# Substitutions in a minibinder against an Actinomycetes carboxymuconolactone decarboxylase-like domain-containing protein

Target sequence: MTIRLSVADLTPTTLEAMQGLSTASKKNSLDPRLQELVKVRASQVNGCAYCVDLHTGEARAAGEQQQRLDLLPVWREAPGFSDRERAALALAEAVTKLPDGVPEDVWTEAAERFEEQELTELLWVIATINTWNRMVATTRAWQVSR

Starting binder sequence: REEKERNLKNAFGFASMSDSDIVIDRLLRQVDDFREEFDDDDLDDVRDILREARRKKGDRSELYEKAFKKVLEAFQ

Computed backbone of the complex, before any changes:
Amino acid sequence: MTIRLSVADLTPTTLEAMQGLSTASKKNSLDPRLQELVKVRASQVNGCAYCVDLHTGEARAAGEQQQRLDLLPVWREAPGFSDRERAALALAEAVTKLPDGVPEDVWTEAAERFEEQELTELLWVIATINTWNRMVATTRAWQVSR
Amino acid sequence: REEKERNLKNAFGFASMSDSDIVIDRLLRQVDDFREEFDDDDLDDVRDILREARRKKGDRSELYEKAFKKVLEAFQ
């Protein structure tokens, strides 16, 4: 397994800043289980195998059920996700994919299900996991190795 | 050896992606593997920081940052 770029060697200061952002984004009032679902879904969309492996493990540690994780890629068709979870997942997908922005219906549903403080915290969770996903997947910084 | 050092630096640099025993346990395995393969105790301070983090409840962010800096120092 070969790293494409040694991010820690080449841009350690930027990586330290990202560590600080990640630390700050974790100081929020959101349900930990909801946050892990969002992180898993964003990681799936971004194709980060290490991130999917890590965050599915963390979701289960937070009490998430394996069947819900198995159905997460098809959450729109699957029963058992609450309206609040569906709003967060739709937002996570829209923010992750982005070429067409965040559709107005996706934004309206999120704004209905989350207060402004919570919604802002959720956006930071989504943005932070996307940054980690993109750096890990692109540079092959850490591969699944079990 | 150089490739393994790069792998460790990156692992510790990206550790803040999560704050869980899963990440700590993965880092400990990598440190132990490196120490065994190269018979090298330069990472003893890093291992001690990880063990402290493993015992701690709550926010471990400063310990991850400290560990990253120590790994960078060890491989200068």
């Amino acid at each position: 397994m070969t790293i494409r770029l040694s991010v820690a060697d080449l841009t350690p200061t930027t990586l330290e800043a990202m560590q600080g952002l990640s630390t700050a984004s974790k100081k929020n009032s959101l349900d930990p289980r909801l946050q892990e679902l969002v992180k898993v879904r964003a990681s799936q969309v971004n194709g980060c195998a290490y991130c999917v492996d890590l965050h599915t493990g963390e979701a289960r540690a937070a009490g998430e059920q394996q069947q819900r994780l198995d159905l997460l890629p098809v959450w729109r068709e699957a029963p058992g996700f609450s309206d609040r979870e569906r709003a967060a997942l739709a937002l996570a997908e829209a923010v992750t994919k982005l070429p067409d922005g965040v559709p107005e219906d996706v934004w309206t549903e999120a704004a209905e299900r989350f207060e402004e403080q919570e919604l802002t915290e959720l956006l930071w969770v989504i943005a932070t996991i996307n940054t980690w996903n993109r750096m890990v997947a692109t540079t092959r910084a850490w591969q699944v190795s079990r | 050896r150089e490739e393994k050092e790069r792998n460790l630096k990156n692992a510790f640099g990206f550790a803040s992606m999560s704050d869980s025993d899963i990440v700590i346990d993965r880092l400990l395995r990598q440190v132990d593997d490196f120490r065994e393969e190269f018979d090298d105790d330069d990472l003893d301070d890093v291992r001690d920081i990880l063990r402290e983090a493993r015992r701690k409840k709550g926010d471990r962010s400063e310990l991850y940052e400290k560990a990253f800096k120590k790994v960078l120092e060890a491989f200068q």

All structures and outcomes described here were computed predictions rather than experimental measurements.

## Leucine 27 to tryptophan and lysine 69 to arginine

Binder Leu27 rested against target Trp142, and binder Lys69 grazed target Glu16. Computationally, the candidate bound less favorably than the starting design, which remained the parent sequence. Arg69 formed a salt bridge with Glu16, but Trp27 made no steady contact, and binder Phe14 left target Met135. The lost packing probably outweighed the new charge pair.

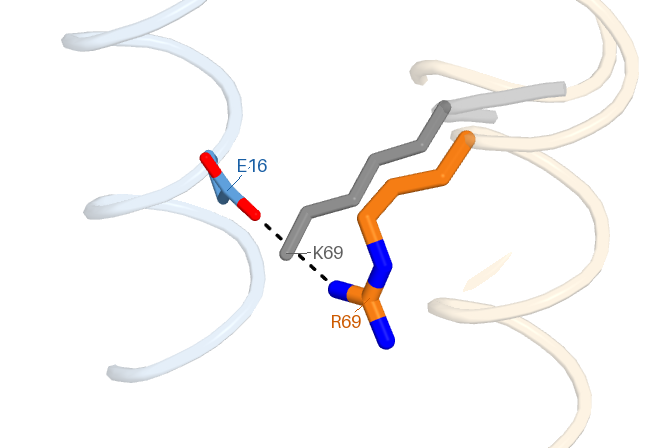
Lysine 69 to arginine, with the old side chain gray, the new one orange and target Glu16 blue. Here and below, any dashes link polar atoms that lie close in one sampled model; the text goes by what most predictions agree on, which may be fewer bonds.

## Serine 18 to asparagine

Binder loop residue Ser18 touched target Leu54 and hydrogen-bonded to target Glu58 and, through its backbone, Lys26. The substitution was expected to weaken the complex greatly. No reliable pose emerged, perhaps because the loop lacked room for a larger side chain.

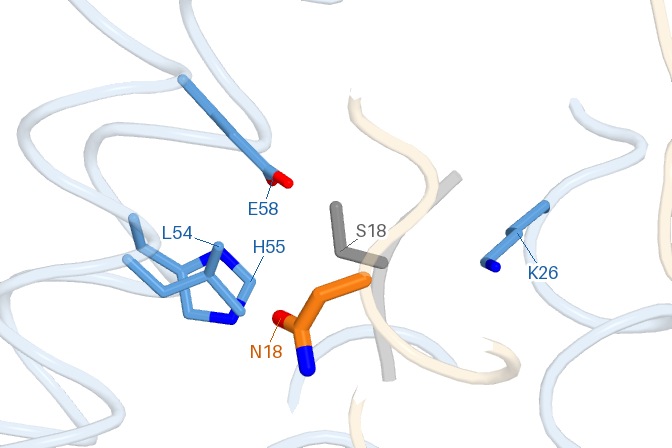
Serine 18 to asparagine, overlaid on the parent pose near target Lys26, Leu54 and Glu58.

## Glutamate 3 to serine and glycine 13 to tyrosine

In binder helix 1, Glu3 brushed target Thr2, and the Gly13 backbone hydrogen-bonded to target Gln19. Predicted affinity diminished relative to the parent sequence. The candidate could not be placed confidently; a ring replacing glycine may have obstructed the helix's close approach.

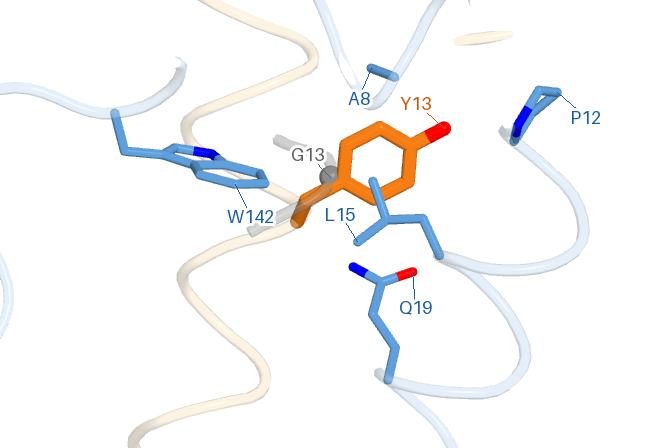
Glycine 13 to tyrosine, with target Leu15, Gln19 and Trp142.

## Asparagine 10 to phenylalanine and leucine 27 to methionine

Binder Asn10 hydrogen-bonded to the backbone of target Val7 and Ala8, while binder Leu27 contacted target Trp142. In the model, this candidate looked like a step backward. Its pose was uncertain, plausibly because phenylalanine cannot supply an amide's hydrogen bonds.

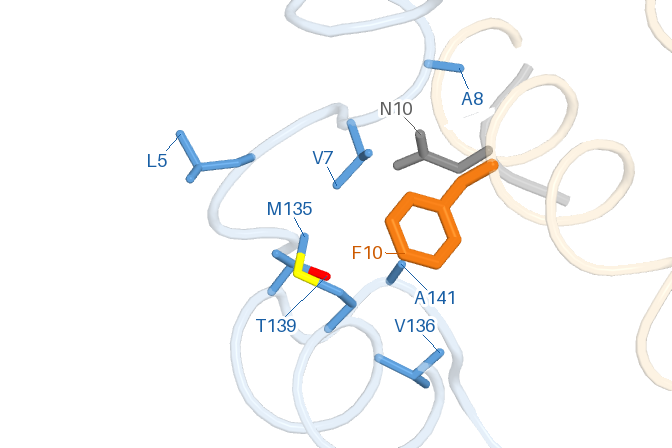
Asparagine 10 to phenylalanine, with target Val7, Ala8 and Ala141.

## Phenylalanine 14 to tyrosine

Phe14, in binder helix 1, nestled among target Val7, Leu15, Trp132, Met135, Val136 and Ala141. The variant was a stronger predicted binder and became the parent sequence. Tyr14 retained these neighbors except Val7 and Met135. Binder Asn10 gained a hydrogen bond to target Ser6 and binder Asp19 a salt bridge to target Lys26, while binder Phe12 lost its backbone bond to target Gln19. The hydroxyl may have reseated the ring, favoring polar contacts elsewhere.

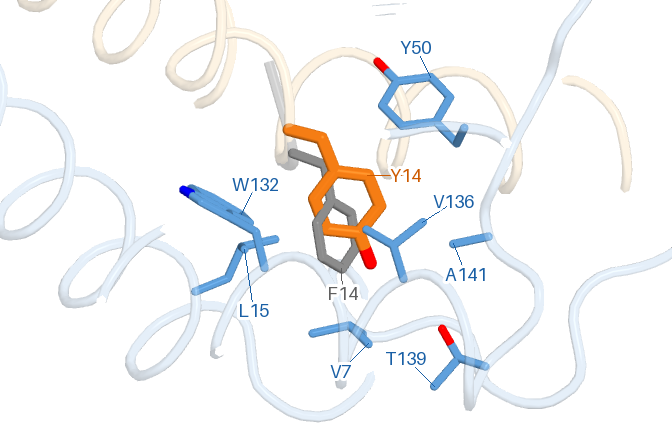
Phenylalanine 14 to tyrosine, with target Leu15, Trp132, Val136 and Ala141.

## Valine 23 to histidine

Val23, in binder helix 2, lay against target Leu54. Computationally, the candidate bound far less favorably than the parent sequence. His23 still touched Leu54, so the contacts did not explain the loss.

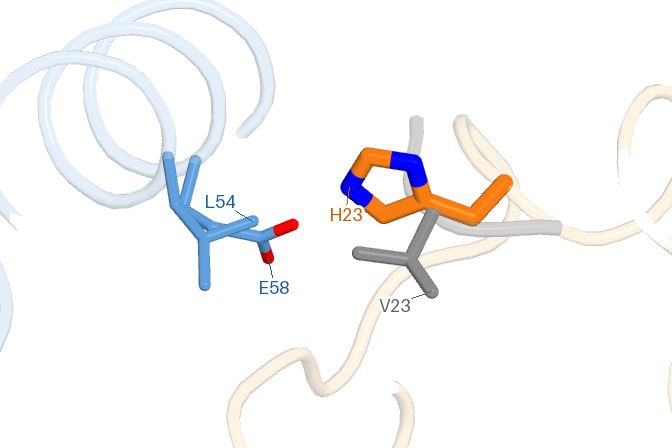
Valine 23 to histidine, with target Leu54 and Glu58.

## Methionine 17 to serine and phenylalanine 68 to tyrosine

Binder Met17 contacted target Tyr50, Leu54 and Trp132; Phe68, in binder helix 4, covered target Ala8, Leu15, Glu16 and Gln19. The substitutions were expected to weaken the complex substantially. Ser17 made only glancing contacts, and Tyr68 retained only Gln19, suggesting a cost from lost hydrophobic packing at either or both sites.

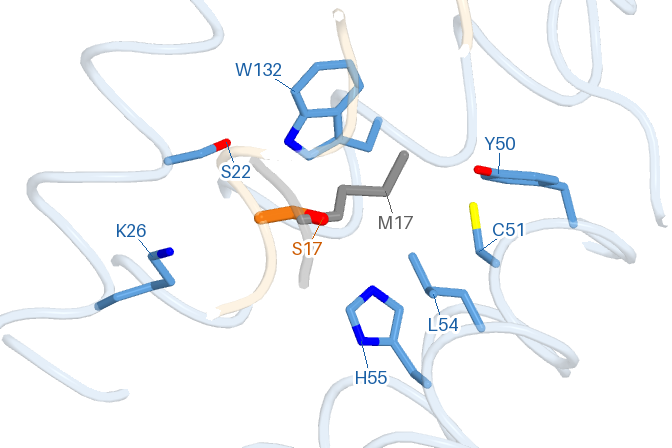
Methionine 17 to serine, with target Tyr50, Leu54 and Trp132.

## Serine 20 to arginine and phenylalanine 68 to threonine

Binder Ser20 hydrogen-bonded to target Glu58 through side chain and backbone, while binder Phe68 covered the patch around target Leu15. Predicted affinity fell below that of the parent sequence. Arg20 formed a salt bridge with Glu58 and reached target Gly57 and Ala61; Thr68 hydrogen-bonded to target Gln19 but left the rest of the patch. The new polar contacts apparently did not compensate for the missing ring.

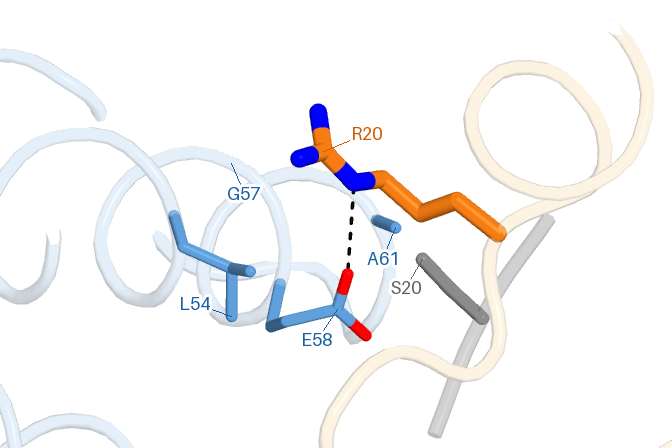
Serine 20 to arginine, with target Gly57, Glu58 and Ala61.

## Glycine 13 to tyrosine and aspartate 59 to phenylalanine

The binder's Gly13 backbone bonded to target Gln19, and its loop residue Asp59 skimmed target Lys27. The modelled candidate looked like a large step backward. As before with Tyr13, no dependable pose emerged, consistent with crowding, although that substitution was never tested alone.

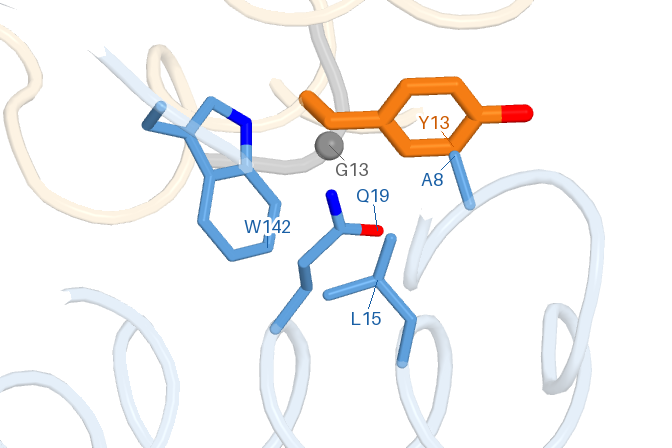
Glycine 13 to tyrosine, with target Ala8, Leu15 and Gln19.

## Phenylalanine 12 to tyrosine and tyrosine 14 to glycine

Binder Phe12 scarcely reached target Gln19, whereas binder Tyr14 sat against target Leu15, Trp132, Val136 and Ala141. The variant was a much weaker predicted binder than the parent sequence. Its placement was unresolved, probably because glycine removed an aromatic anchor and loosened the helix.

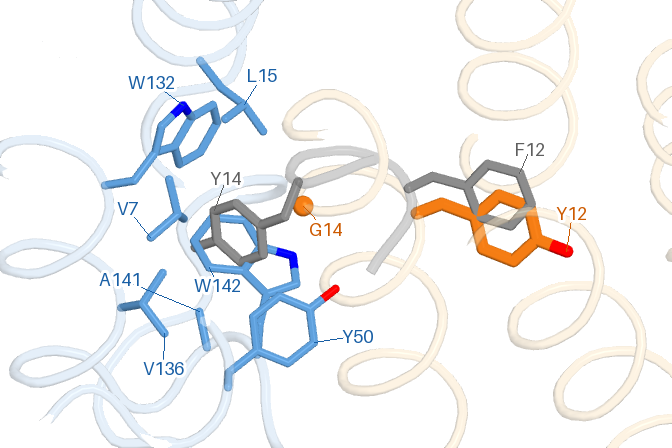
Phenylalanine 12 to tyrosine and tyrosine 14 to glycine, with target Leu15, Trp132 and Val136.

## Serine 16 to valine and serine 18 to glycine

Both binder serines made backbone hydrogen bonds to target Lys26; Ser16 also bonded to target Ser22, and Ser18 to target Glu58. Computationally, the candidate bound more favorably and became the parent sequence. The Lys26 bonds persisted, Gly18 gave up Glu58, and Val16 fitted against target Gln19, Ser22 and Trp132. Added nonpolar packing was a plausible cause, though neither substitution was isolated.

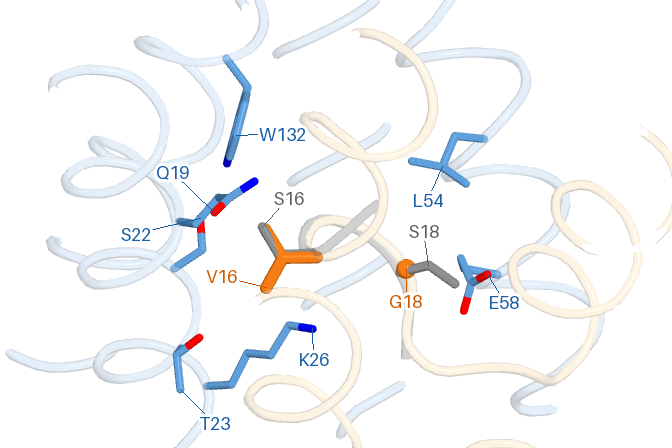
Serine 16 to valine and serine 18 to glycine, with target Ser22, Lys26 and Trp132.

## Asparagine 7 to leucine and aspartate 19 to methionine

Binder Asn7 lightly touched target Ile3 and Val144. Binder Asp19 paired with target Lys26 but lay near the like-charged target Glu36. The substitutions were expected to strengthen the complex, and both entered the parent sequence. Leu7 packed against target Ile3, Ala141 and Trp142, while Met19 still leaned on Lys26 without the salt bridge. Hydrophobic burial, relief of repulsion or both may have helped.

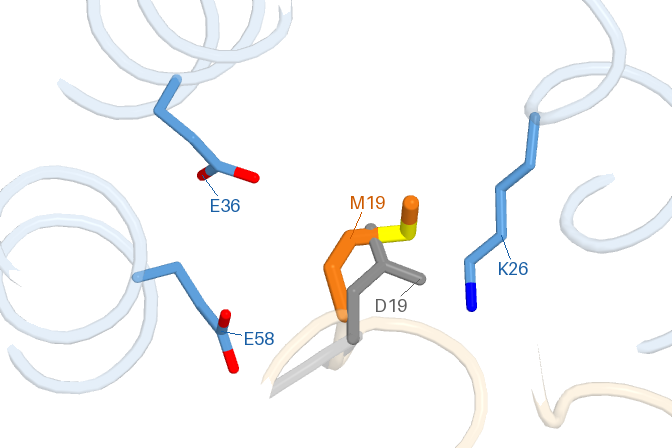
Aspartate 19 to methionine, with target Lys26, Glu36 and Glu58.

## Asparagine 10 to valine and arginine 29 to aspartate

Binder Asn10 hydrogen-bonded to target Ser6, Val7 and Ala8, and binder Arg29 sat near the like-charged target Arg146. Predicted affinity diminished sharply. No pose was well supported; losing the amide likely outweighed any benefit of reversing the charge.

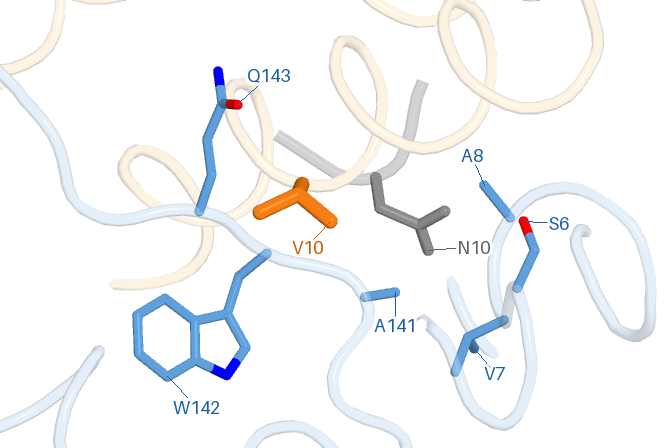
Asparagine 10 to valine, overlaid on the parent pose near target Ser6, Val7 and Ala8.

## Valine 16 to tyrosine and aspartate 33 to glutamine

Binder Val16 contacted target Gln19, Ser22 and Trp132, and binder Asp33 formed a salt bridge with target Arg146. In the prediction, this candidate looked like a setback. Tyr16 lost Ser22 and Trp132, and Gln33 had no lasting partner. A poorly fitting ring or the missing charge pair could have been responsible.

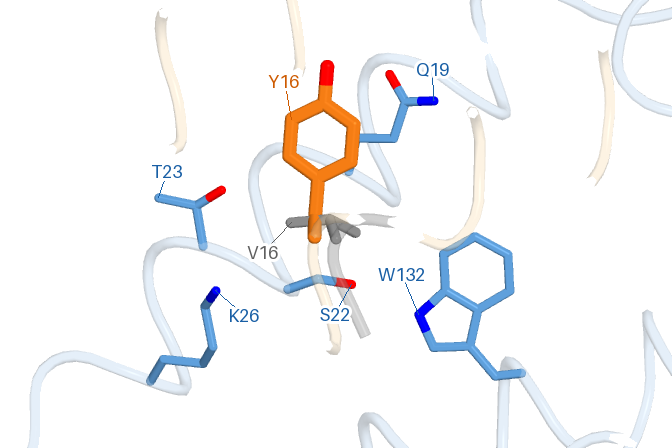
Valine 16 to tyrosine, with target Gln19, Ser22 and Trp132.

## Glutamate 65 to asparagine

Glu65, in binder helix 4, touched target Gln19 and hydrogen-bonded to target Thr23. The variant was essentially no different in predicted binding, and the parent sequence was kept. Asn65 only grazed Gln19, while binder Ser61 moved its hydrogen bond from target Lys26 to Thr23, possibly compensating.

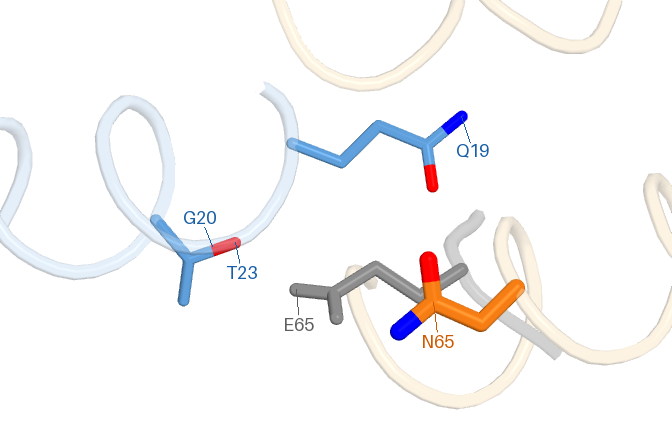
Glutamate 65 to asparagine, with target Gln19, Gly20 and Thr23.

## Glycine 18 to aspartate and serine 61 to glutamate

The binder's Gly18 backbone and Ser61 both hydrogen-bonded to target Lys26, and Ser61 also touched target Thr23. Computationally, the candidate bound much less favorably than the parent sequence. Asp18 formed a salt bridge with Lys26, but the pose shifted: binder Leu7 left target Trp142, and binder Tyr14 lost a hydrogen bond to the backbone of target Ala141. As with asparagine, position 18 may have been crowded, although Glu61, which merely brushed Thr23, could have contributed.

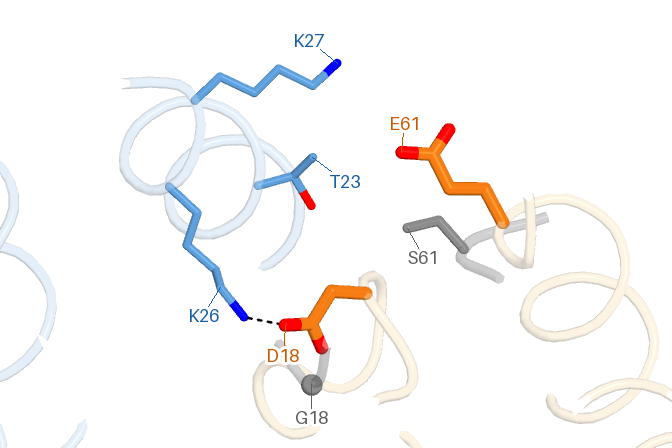
Glycine 18 to aspartate and serine 61 to glutamate, with the parent overlaid on the new pose near target Thr23 and Lys26.

## Arginine 26 to asparagine and arginine 29 to valine

In binder helix 2, Arg26 paired with target Asp53 and touched target Ser145, while Arg29 lay near target Arg146. The substitutions were expected to weaken the complex. Asn26 kept only Ser145, and Val29 had no stable contact, suggesting that the salt bridge mattered more than the relieved repulsion.

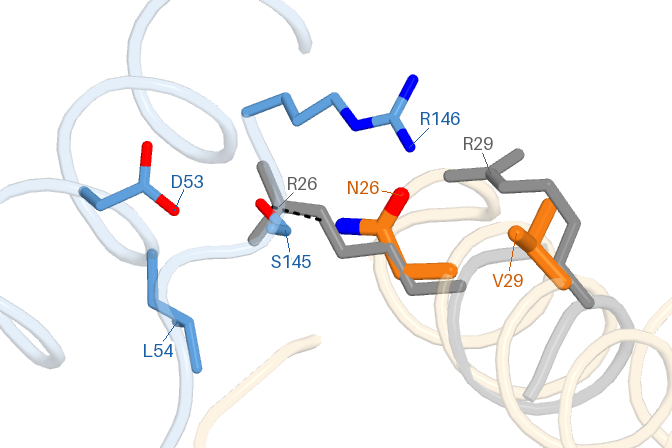
Arginine 26 to asparagine and arginine 29 to valine, with target Asp53, Ser145 and Arg146.

## Asparagine 10 to leucine and phenylalanine 68 to methionine

Binder Asn10 bonded to target Ser6, Val7 and Ala8, and binder Phe68 spanned target Ala8, Leu15, Glu16 and Gln19. Predicted affinity dropped far below that of the parent sequence. The pose was uncertain, as with every nonpolar replacement of Asn10, again implicating its hydrogen bonds without excluding the lost ring.

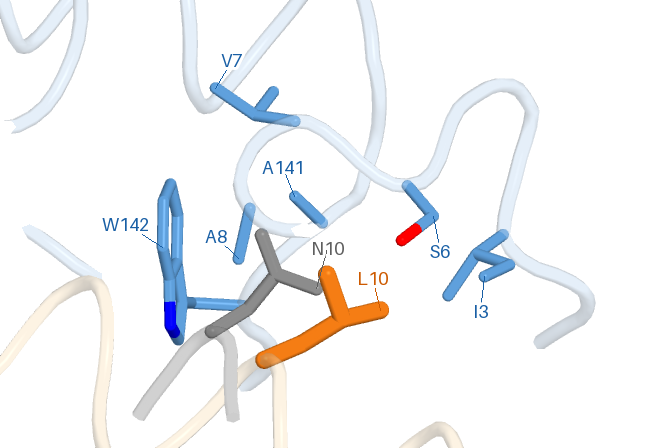
Asparagine 10 to leucine, with target Ser6, Val7 and Ala8.

## Valine 16 to glutamate and serine 20 to lysine

Binder Val16 lay against target Gln19, Ser22 and Trp132, and binder Ser20 hydrogen-bonded to target Glu58. The variant was a far weaker predicted binder than the parent sequence. It could not be positioned reliably; burying a carboxylate beside Trp132 may have been costly, as may replacing the serine.

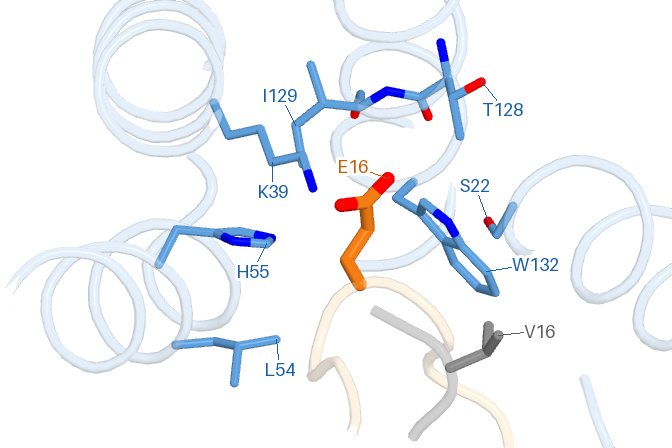
Valine 16 to glutamate, overlaid on the parent pose near target Ser22, Lys39 and Trp132.

## Final design

The best design combined phenylalanine 14 to tyrosine, serine 16 to valine, serine 18 to glycine, asparagine 7 to leucine and aspartate 19 to methionine. It was predicted to bind far better than the starting design, with a confidently modelled interface.

Final sequence: REEKERLLKNAFGYAVMGMSDIVIDRLLRQVDDFREEFDDDDLDDVRDILREARRKKGDRSELYEKAFKKVLEAFQ

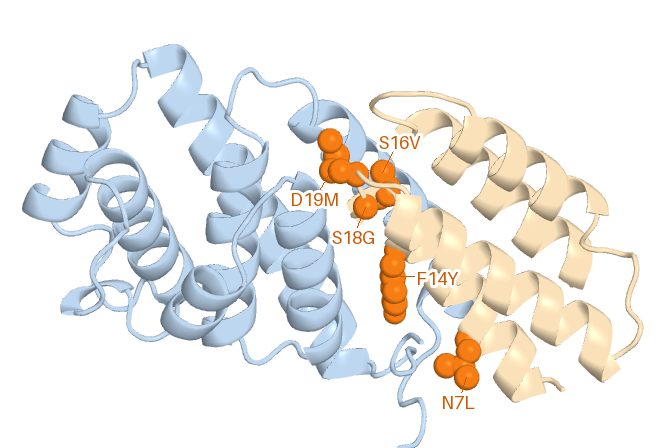
The final complex, with the target pale blue, the binder pale orange and substituted side chains as orange spheres.

## What the predictions favored

The predictions favored nonpolar packing around target Trp132, supplied by tyrosine at binder position 14, compact valine at 16 and methionine at 17. Binder Leu7 extended this packing to target Trp142, and binder Phe68 covered the patch around target Leu15. The preferred binder loop had a very small residue at 18, an uncharged one at 19, and serine at 20 facing target Glu58. Favored polar contacts joined binder Asn10 to the target backbone at Val7 and Ala8, binder Arg26 to target Asp53, and binder Asp33 to target Arg146.

On the binder, the predictions disfavored nonpolar residues at 10, added bulk at 13 or 18, truncation at 14 or 17, tyrosine or glutamate at 16, long basic residues at 20, histidine at 23 and replacement of Phe68. Most of these preferences were inferred from paired substitutions and remained tentative. New salt bridges did not rescue candidates that gave up established packing.